Mutating a nanobody against a GYD domain protein

The surface covered by this nanobody was one side of a helix and the neighbouring strands of a GYD domain-containing protein from a Chloroflexota bacterium. The structures and binding effects described here were all computed, and none was measured.

Target sequence: MSTRVALIVIGTFKQDWFGLAPVAQSDFVARVGKIADAAGLEPQTGYRLTATPGAFLEVWEGADRTAVDQAVRELQAMGYTRYIDARWLIGEREVGEPKVRASRSTNGPKVRRR

Starting nanobody: QVQLQESGGGLVQAGGSLRLSCAASGRTSGIYEMAWFRQTPGKEREFVAAIFRFFPASLYADSVKGRLTISRGNAKNTVSLQMNVLKPDDTAVYYCAAFQYNDDDNVVYWGQGTQVTVSS

Predicted starting complex, target first:
Amino acid sequence: MSTRVALIVIGTFKQDWFGLAPVAQSDFVARVGKIADAAGLEPQTGYRLTATPGAFLEVWEGADRTAVDQAVRELQAMGYTRYIDARWLIGEREVGEPKVRASRSTNGPKVRRR
Amino acid sequence: QVQLQESGGGLVQAGGSLRLSCAASGRTSGIYEMAWFRQTPGKEREFVAAIFRFFPASLYADSVKGRLTISRGNAKNTVSLQMNVLKPDDTAVYYCAAFQYNDDDNVVYWGQGTQVTVSS
């Protein structure tokens, strides 16, 4: 079974984005959506980050790492970062095993077993 | 193939608030943008606000910035328009629109419209 994979985008809209006519903004959004859909990604959640105007966090989920890696390459190739200053983080969904309870080696109990 | 159902319109006094909702159903794959437009008799439809599926960005007409807020609804393919500090000039039929991008076809679907009337 493949492990579900998250693509986390932490981004800030650049000045060039705000200079686009509304139709060009919509065309860009459509191209992003087509790439994400083709890779089988689904939006999970999104936040406007309040410390910086135009900053956001988006989480998309896909079936596997290969799909996510391809989507990132295609987004970069189509010019995503011309308009968005983006950091890309990739995480794997935990499956099957109980999560270790958070503790530091000096301060807390460890998960005894699953 | 896509049906839009609007709700939330009505009569309100100036300074009041309304919340419009719109839900898309049917073959909704390829919808990456939903929007609100409004129309007064004798004028063209006017853009109000838009929201995107794969971005937490929103667009607003200058005339409504700070008073109207578009947001994603709790359900997939649902959007809301929170309308605060309403003015008589906001009186219009408000239309929900969904933009679908499939293959070579780009299609705009429209709701039936919901009347918003702001009395002075």
């Amino acid at each position: 079974m493949s492990t579900r994979v998250a693509l986390i985008v932490i981004g800030t809209f650049k000045q060039d984005w705000f200079g686009l006519a509304p139709v060009a903004q919509s065309d860009f959004v459509a191209r992003v959506g087509k790439i994400a859909d083709a890779a089988g990604l689904e939006p999970q959640t999104g936040y406007r980050l309040t410390a910086t105007p135009g900053a956001f966090l988006e989480v998309w989920e896909g079936a596997d790492r290969t799909a996510v890696d391809q989507a990132v390459r295609e987004l970069q190739a189509m010019g995503y970062t011309r308009y968005i200053d983006a950091r890309w983080l990739i995480g794997e969904r935990e499956v099957g095993e109980p999560k270790v309870r958070a503790s530091r080696s000096t301060n807390g109990p460890k998960v005894r077993r699953r | 193939q896509v049906q839009l159902q609007e709700s939330g319109g009505g009569l309100v006094q100036a300074g009041g608030s309304l919340r419009l909702s719109c839900a898309a159903s049917g073959r909704t794959s390829g919808i990456y943008e939903m929007a609100w437009f409004r129309q007064t008799p004798g004028k063209e439809r006017e853009f109000v606000a838009a929201i995107f599926r794969f971005f937490p960005a929103s667009l607003y007409a200058d005339s409504v910035k700070g008073r109207l807020t578009i947001s994603r609804g709790n359900a997939k393919n649902t959007v809301s328009l929170q309308m605060n500090v309403l003015k008589p000039d906001d009186t219009a039929v408000y239309y929900c629109a969904a933009f679908q991008y499939n293959d070579d076809d780009n299609v705009v679907y429209w709701g039936q419209g919901t009347q918003v009337t702001v009395s002075s």

Numbering runs sequentially along each chain, without an antibody scheme. At the start, the binder's CDR2 (F52 to A57) lay across the helix and strands, while CDR1 and CDR3 met the helix. Each candidate was made from, and compared with, the best design so far, called the working design. All mutations were in the binder.

(1) The first candidate combined F52→H and F54→P in CDR2. F52 had rested on target V29, and F54 on target G33, A36, P43 and W60. Computed binding went down sharply, with no reliable pose. Both mutations removed hydrophobic surface and proline also restricts the backbone, so either could have been responsible.

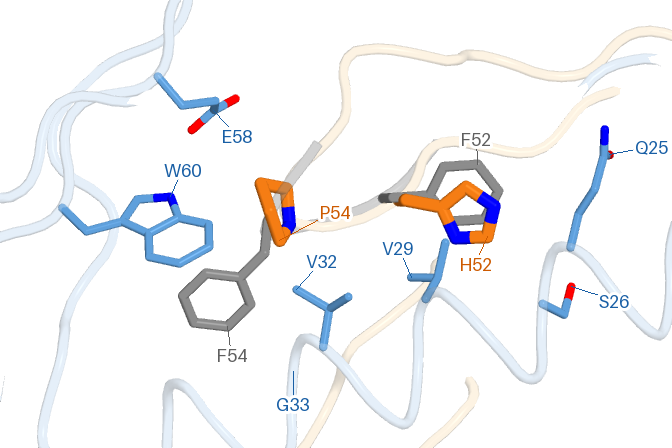
F52→H and F54→P overlaid on the earlier pose near target V29, G33 and W60, with old side chains gray, new ones orange and target residues blue. Dashes in these pictures mark polar contacts in a single prediction; the text counts only contacts that most of the models share.

(2) Next came F55→R, P56→S and Y101→D. F55 had sat among target F13, F28, V29, V32, Y80 and I84, P56 against target F56 and E58, and Y101 in CDR3 against target A30. The candidate ranked far lower and could not be placed with confidence. Putting a charge into that greasy pocket was a plausible cause, though it was not tested alone here.

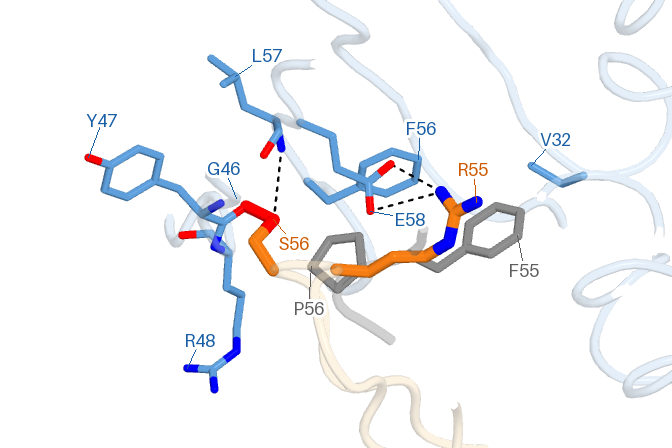
F55→R and P56→S, with target V32, F56 and E58.

(3) Y32→P in CDR1 was paired with N106→S in CDR3. The tyrosine had lain along target A30, G33, K34 and D37, hydrogen bonding to D37 and the G33 backbone; N106 had no steady contact. The modelled interface deteriorated badly, leaving no dependable pose. Proline, which cannot replace the aromatic ring or its hydroxyl, seemed the likelier culprit.

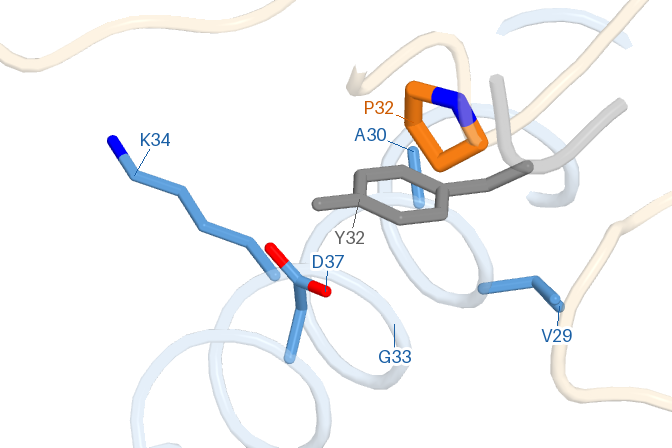
Y32→P beside target A30, G33, K34 and D37.

(4) R53→A, F54→V and L59→G all shortened CDR2 side chains. R53 had formed a salt bridge with target E42 and touched P43, F54 had reached target W60, and L59 had only grazed target Q25. Predicted binding was much weaker, and the pose was uncertain. The combined loss of bulk may have left too little to grip with.

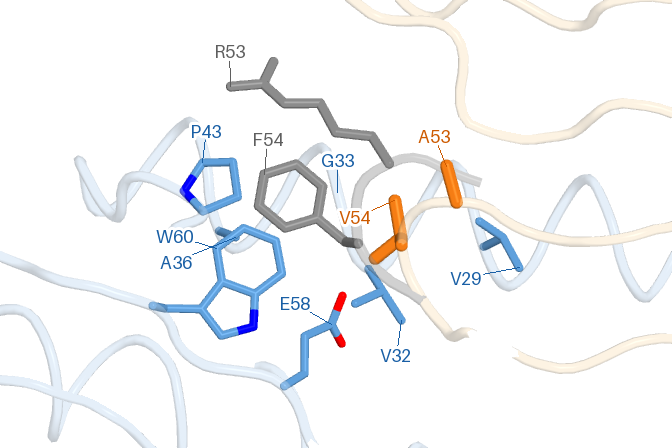
R53→A and F54→V, with target G33, A36, P43 and W60.

(5) F54→L and P56→G replaced the residues lying on target W60 and F56, respectively. This candidate ranked lower, again without a trustworthy pose. Leucine lacks a flat aromatic face and glycine loosens a loop that proline stiffens, so both were suspects.

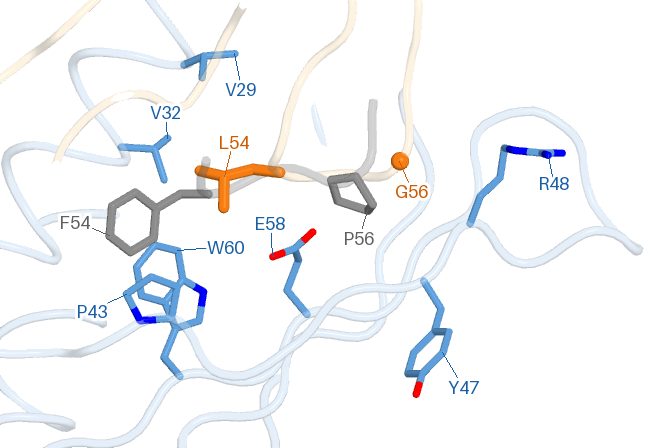
F54→L and P56→G near target P43, E58 and W60.

(6) R53→K kept the positive charge of the residue paired with target E42. Computed binding went down. The lysine made no salt bridge and only brushed target P43 and E58, and the binder shifted. Its Y32 left target K34 and lost the hydrogen bond to D37, while Y101 gained one to the target G33 backbone. Charge alone was apparently not enough.

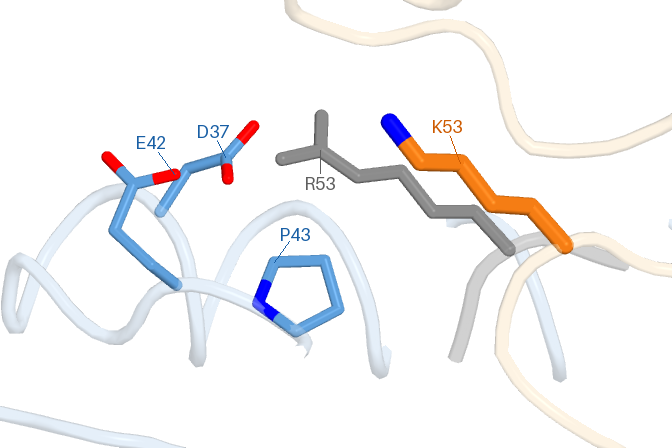
R53→K with target D37, E42 and P43.

(7) R53→P removed the same arginine from beside target E42 and P43. The result ranked far lower, and no convincing pose emerged. Proline may have distorted the backbone just ahead of the binder's F54 and F55.

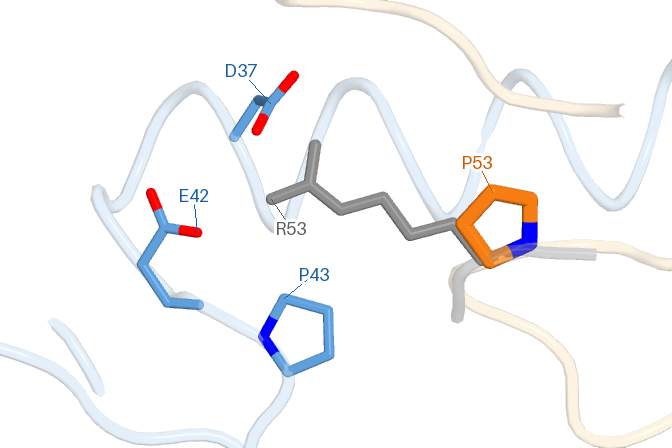
R53→P overlaid on the earlier pose, with target D37, E42 and P43.

(8) R53→W exchanged that salt-bridging arginine for a large aromatic residue. The candidate was predicted to bind more tightly and became the working design. The tryptophan had no steady target contact, but binder F52 gained target W17 and binder F55 gained target F56. Binder Y32 moved onto target V29, giving up G33, K34 and its bond to D37. The salt bridge was therefore dispensable, and the benefit may have come indirectly from how the loop sat.

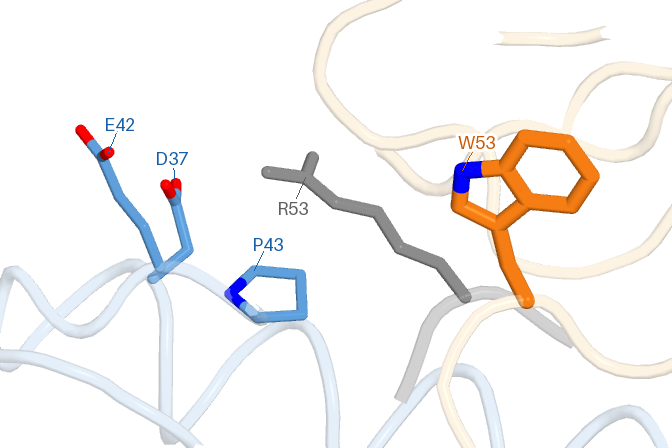
R53→W with target D37, E42 and P43.

(9) Y101→F removed a hydroxyl from a residue that now lay on target G33, K34 and D37 and hydrogen bonded to the G33 backbone. The modelled interface deteriorated. Phenylalanine touched target A30, G33 and K34 but could not make that bond, which probably mattered in this setting.

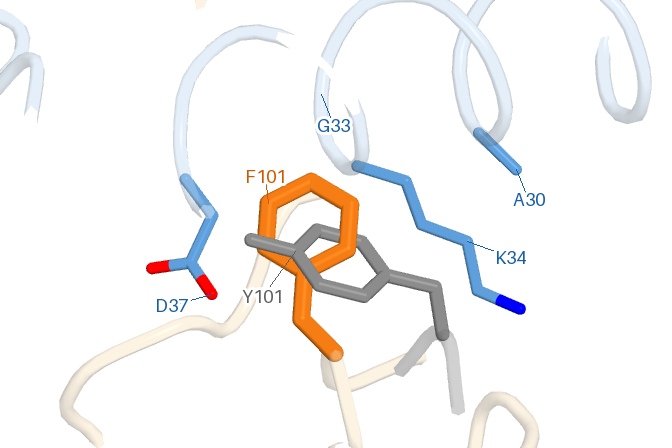
Y101→F against target A30, G33, K34 and D37.

(10) This candidate carried Y32→F, N102→D and D103→N. Y32 had been resting on target S26, V29 and A30; in CDR3, N102 had just reached target K34 and D103 had no lasting contact. Computed binding fell steeply and the pose became unreliable. The old contacts did not explain so large an effect from such conservative mutations.

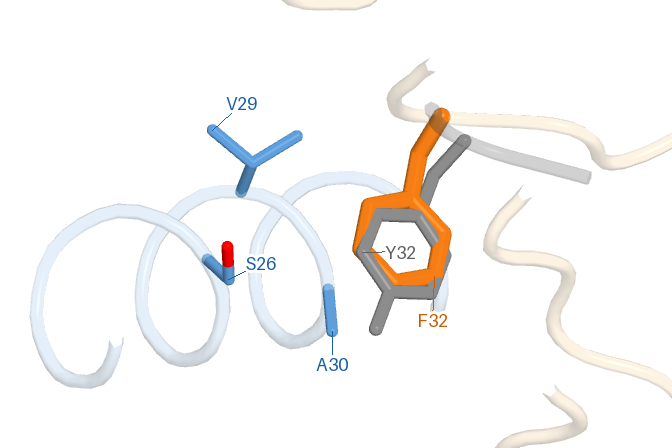
Y32→F near target S26, V29 and A30.

(11) F54→W came with Y101→T. F54 had contacted target V29, V32, G33, P43 and W60, and Y101 had its hydrogen bond to the target helix. The ranking was about unchanged, so the working design was kept. Tryptophan held most of the same site and added target A36 and E42, while threonine touched only target A30 and K34. Position 54 evidently had room for a larger ring, although a gain and a loss could have cancelled.

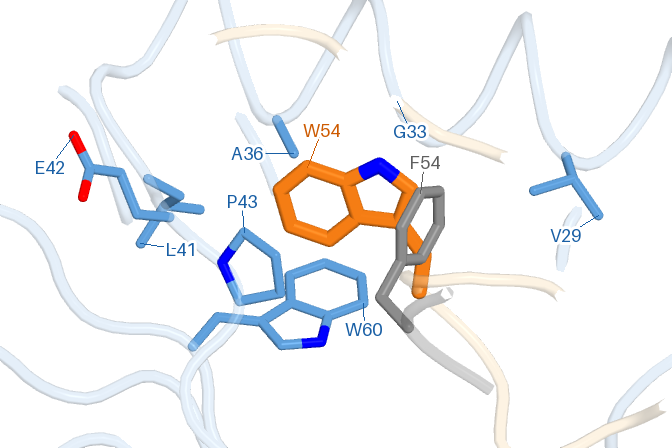
F54→W among target V29, G33, A36, E42, P43 and W60.

(12) F55→L, A57→N and Y101→F were tried together. F55 had filled the target pocket around F28 and Y80, A57 had touched target F13, and Y101 had bonded to target G33. The modelled interface improved, and all three were carried forward. Leucine kept most of the pocket contacts and made a backbone hydrogen bond to target E58. N57 stayed on target F13, and F101 lay on target G33, K34 and D37. Since Y101→F alone had ranked lower, the gain more likely came from the CDR2 pair or from the combination.

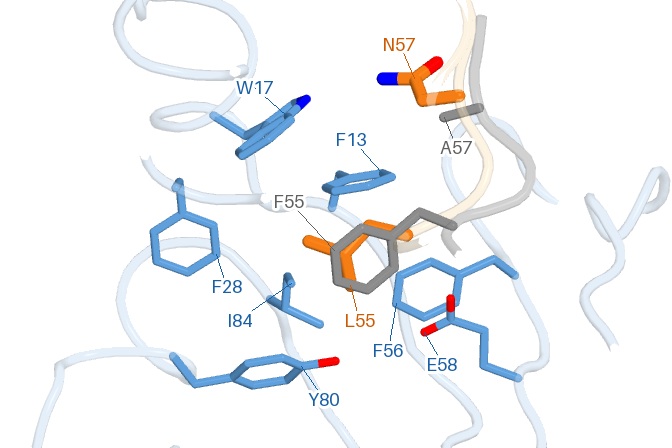
F55→L and A57→N, with target F13, F28, F56, E58, Y80 and I84.

(13) F54→L and P56→N were combined with the reversion F101→Y. F54 had covered target V29, G33, P43 and W60, P56 had met target G46, Y47 and F56, and F101 had lain on the helix. Predicted binding was far weaker, with no credible pose. Tyrosine had been tolerated at 101 before, which pointed toward the CDR2 mutations.

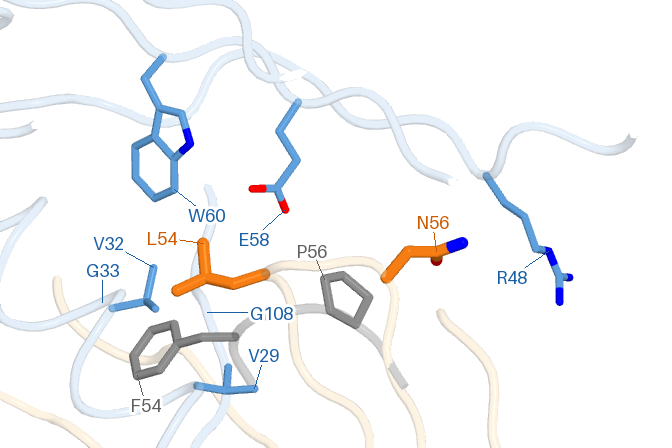
F54→L and P56→N near target V29, G33, E58 and W60.

(14) P56→L altered only the proline on target G46, Y47 and F56. It ranked much lower. Leucine touched target G46, Y47 and R48 and made backbone hydrogen bonds to R48 and E58, but lost F56. Binder F52 also left target W17 and Q25, and binder Y32 left target V29. Proline probably held the loop in a shape that served its neighbours, which new hydrogen bonds could not make up for.

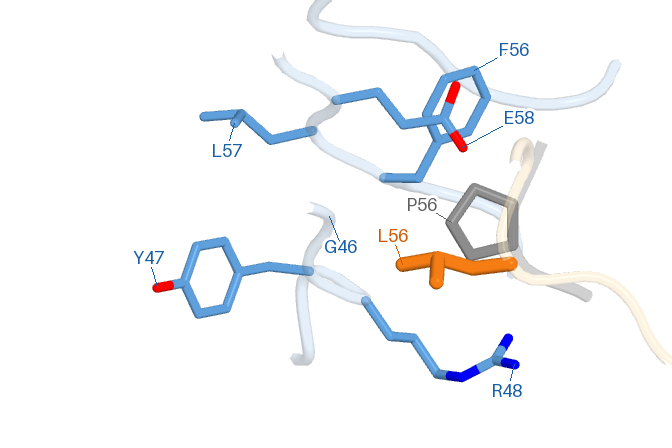
P56→L beside target G46, Y47, R48, F56 and E58.

(15) The next set was F52→L, P56→A and F101→W. F52 had spanned target W17, Q25, S26 and V29, P56 had sat on the strands, and F101 on target G33, K34 and D37. Computed binding went down a long way. Leucine kept only target W17 and V29, alanine hardly reached the strands, and tryptophan matched the old contacts. Thinner CDR2 packing was the likely reason.

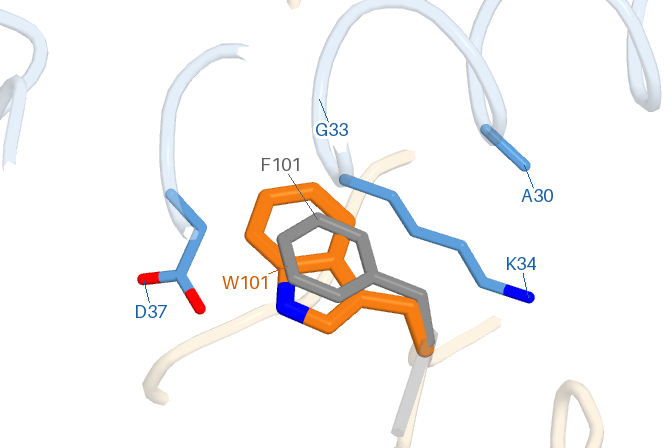
F101→W with target A30, G33, K34 and D37.

(16) F99→E and D105→W changed two CDR3 positions. F99 had only skimmed target S26, and D105 had no steady contact. The candidate ranked higher and became the working design. Neither new residue engaged the target consistently. Elsewhere, binder S29 gained a hydrogen bond to target E42, F54 gained a backbone bond to target W60, and L55 reached target V32. Binder Y32, E33 and F52 lost target V29, S26 and W17, respectively. The effect looked indirect and could not be assigned to either mutation.

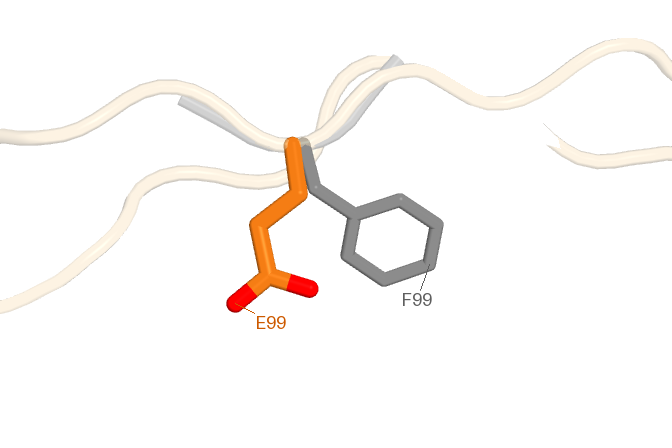
F99→E with the previous binder overlaid on the new pose and no target residue close enough to draw.

(17) Q100→K changed a CDR3 residue with no steady target contact. The modelled interface deteriorated markedly. Lysine made no steady contact either, but binder N102 lost its backbone hydrogen bond to target K34. The added charge may have disturbed the loop, though the contacts explained little.

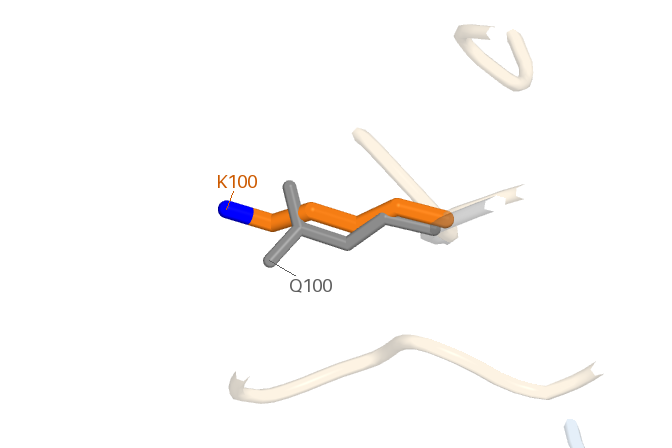
Q100→K, with no target residue near enough to show.

(18) Q100→K was then paired with N102→L, replacing the residue whose backbone bonded to target K34. This too was predicted to bind much more weakly. Neither new residue held on to the target, and binder F54 lost its backbone bond to target W60. Q100→K had been very costly alone, so the leucine's share was unclear.

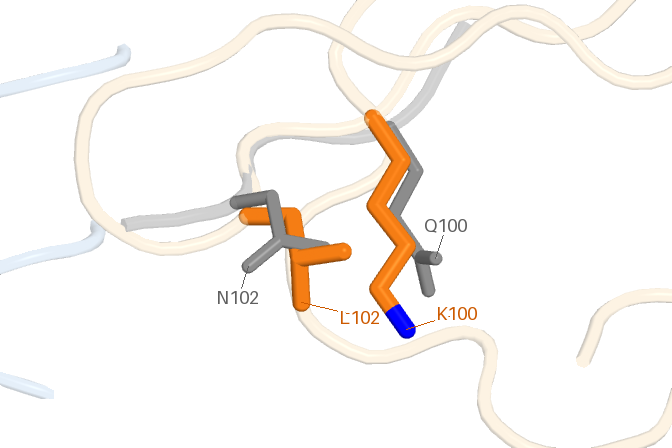
Q100→K and N102→L, with no target residue within drawing range.

(19) L55→K replaced the leucine nestled among target F28, V29, V32, F56, Y80 and I84. The candidate ranked far lower and had no reliable pose. As with arginine earlier, burying a charge among these largely nonpolar side chains was probably too costly.

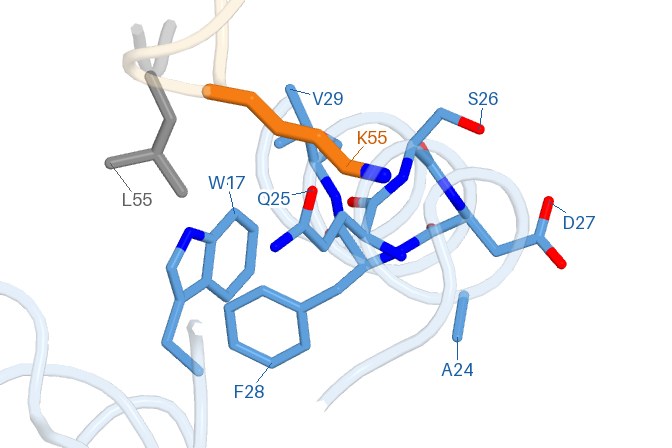
L55→K overlaid on the earlier pose, with target W17, Q25, F28 and V29.

The best design overall was candidate 16, carrying R53→W, F55→L, A57→N, F99→E, Y101→F and D105→W. It ranked far higher than the start, and its interface was modelled with confidence.

Final nanobody: QVQLQESGGGLVQAGGSLRLSCAASGRTSGIYEMAWFRQTPGKEREFVAAIFWFLPNSLYADSVKGRLTISRGNAKNTVSLQMNVLKPDDTAVYYCAAEQFNDDWNVVYWGQGTQVTVSS

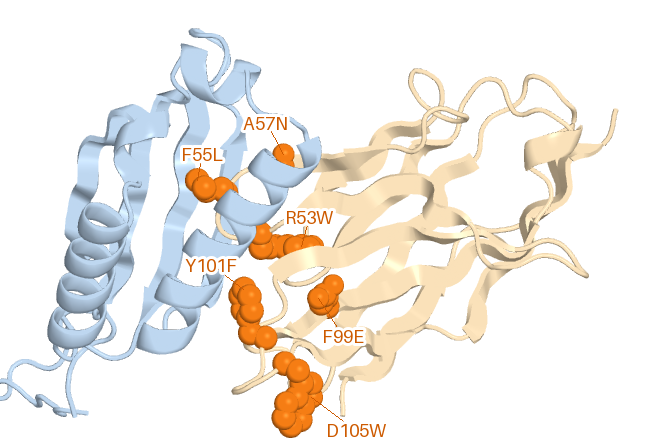
The final complex, with the target pale blue, the binder pale orange and side chains that differ from the start as orange spheres.

The predictions favored an interface carried by a hydrophobic CDR2. Binder position 55 wanted a nonpolar side chain, leucine or phenylalanine, in the pocket formed by target F28, V29, V32, F56, Y80 and I84. Position 54 did best with an aromatic ring between the target's helix and its P43 and W60, and position 56 with proline against target F56. Phenylalanine at 52, over target V29, was never bettered. Tryptophan was the best residue tried at 53, and it touched target P43 in the final model.

Around that core, the final model had aromatic residues at binder 32 and 101 along the target helix. Hydrogen bonds joined binder S29 to target E42 and binder N102 to target K34, and framework R72 formed a salt bridge with target E58. The predictions argued against a positive charge at 55, proline or lysine at 53, replacing P56, and lysine at 100. Smaller residues at 52 and 54 also fared poorly, though only ever alongside other mutations.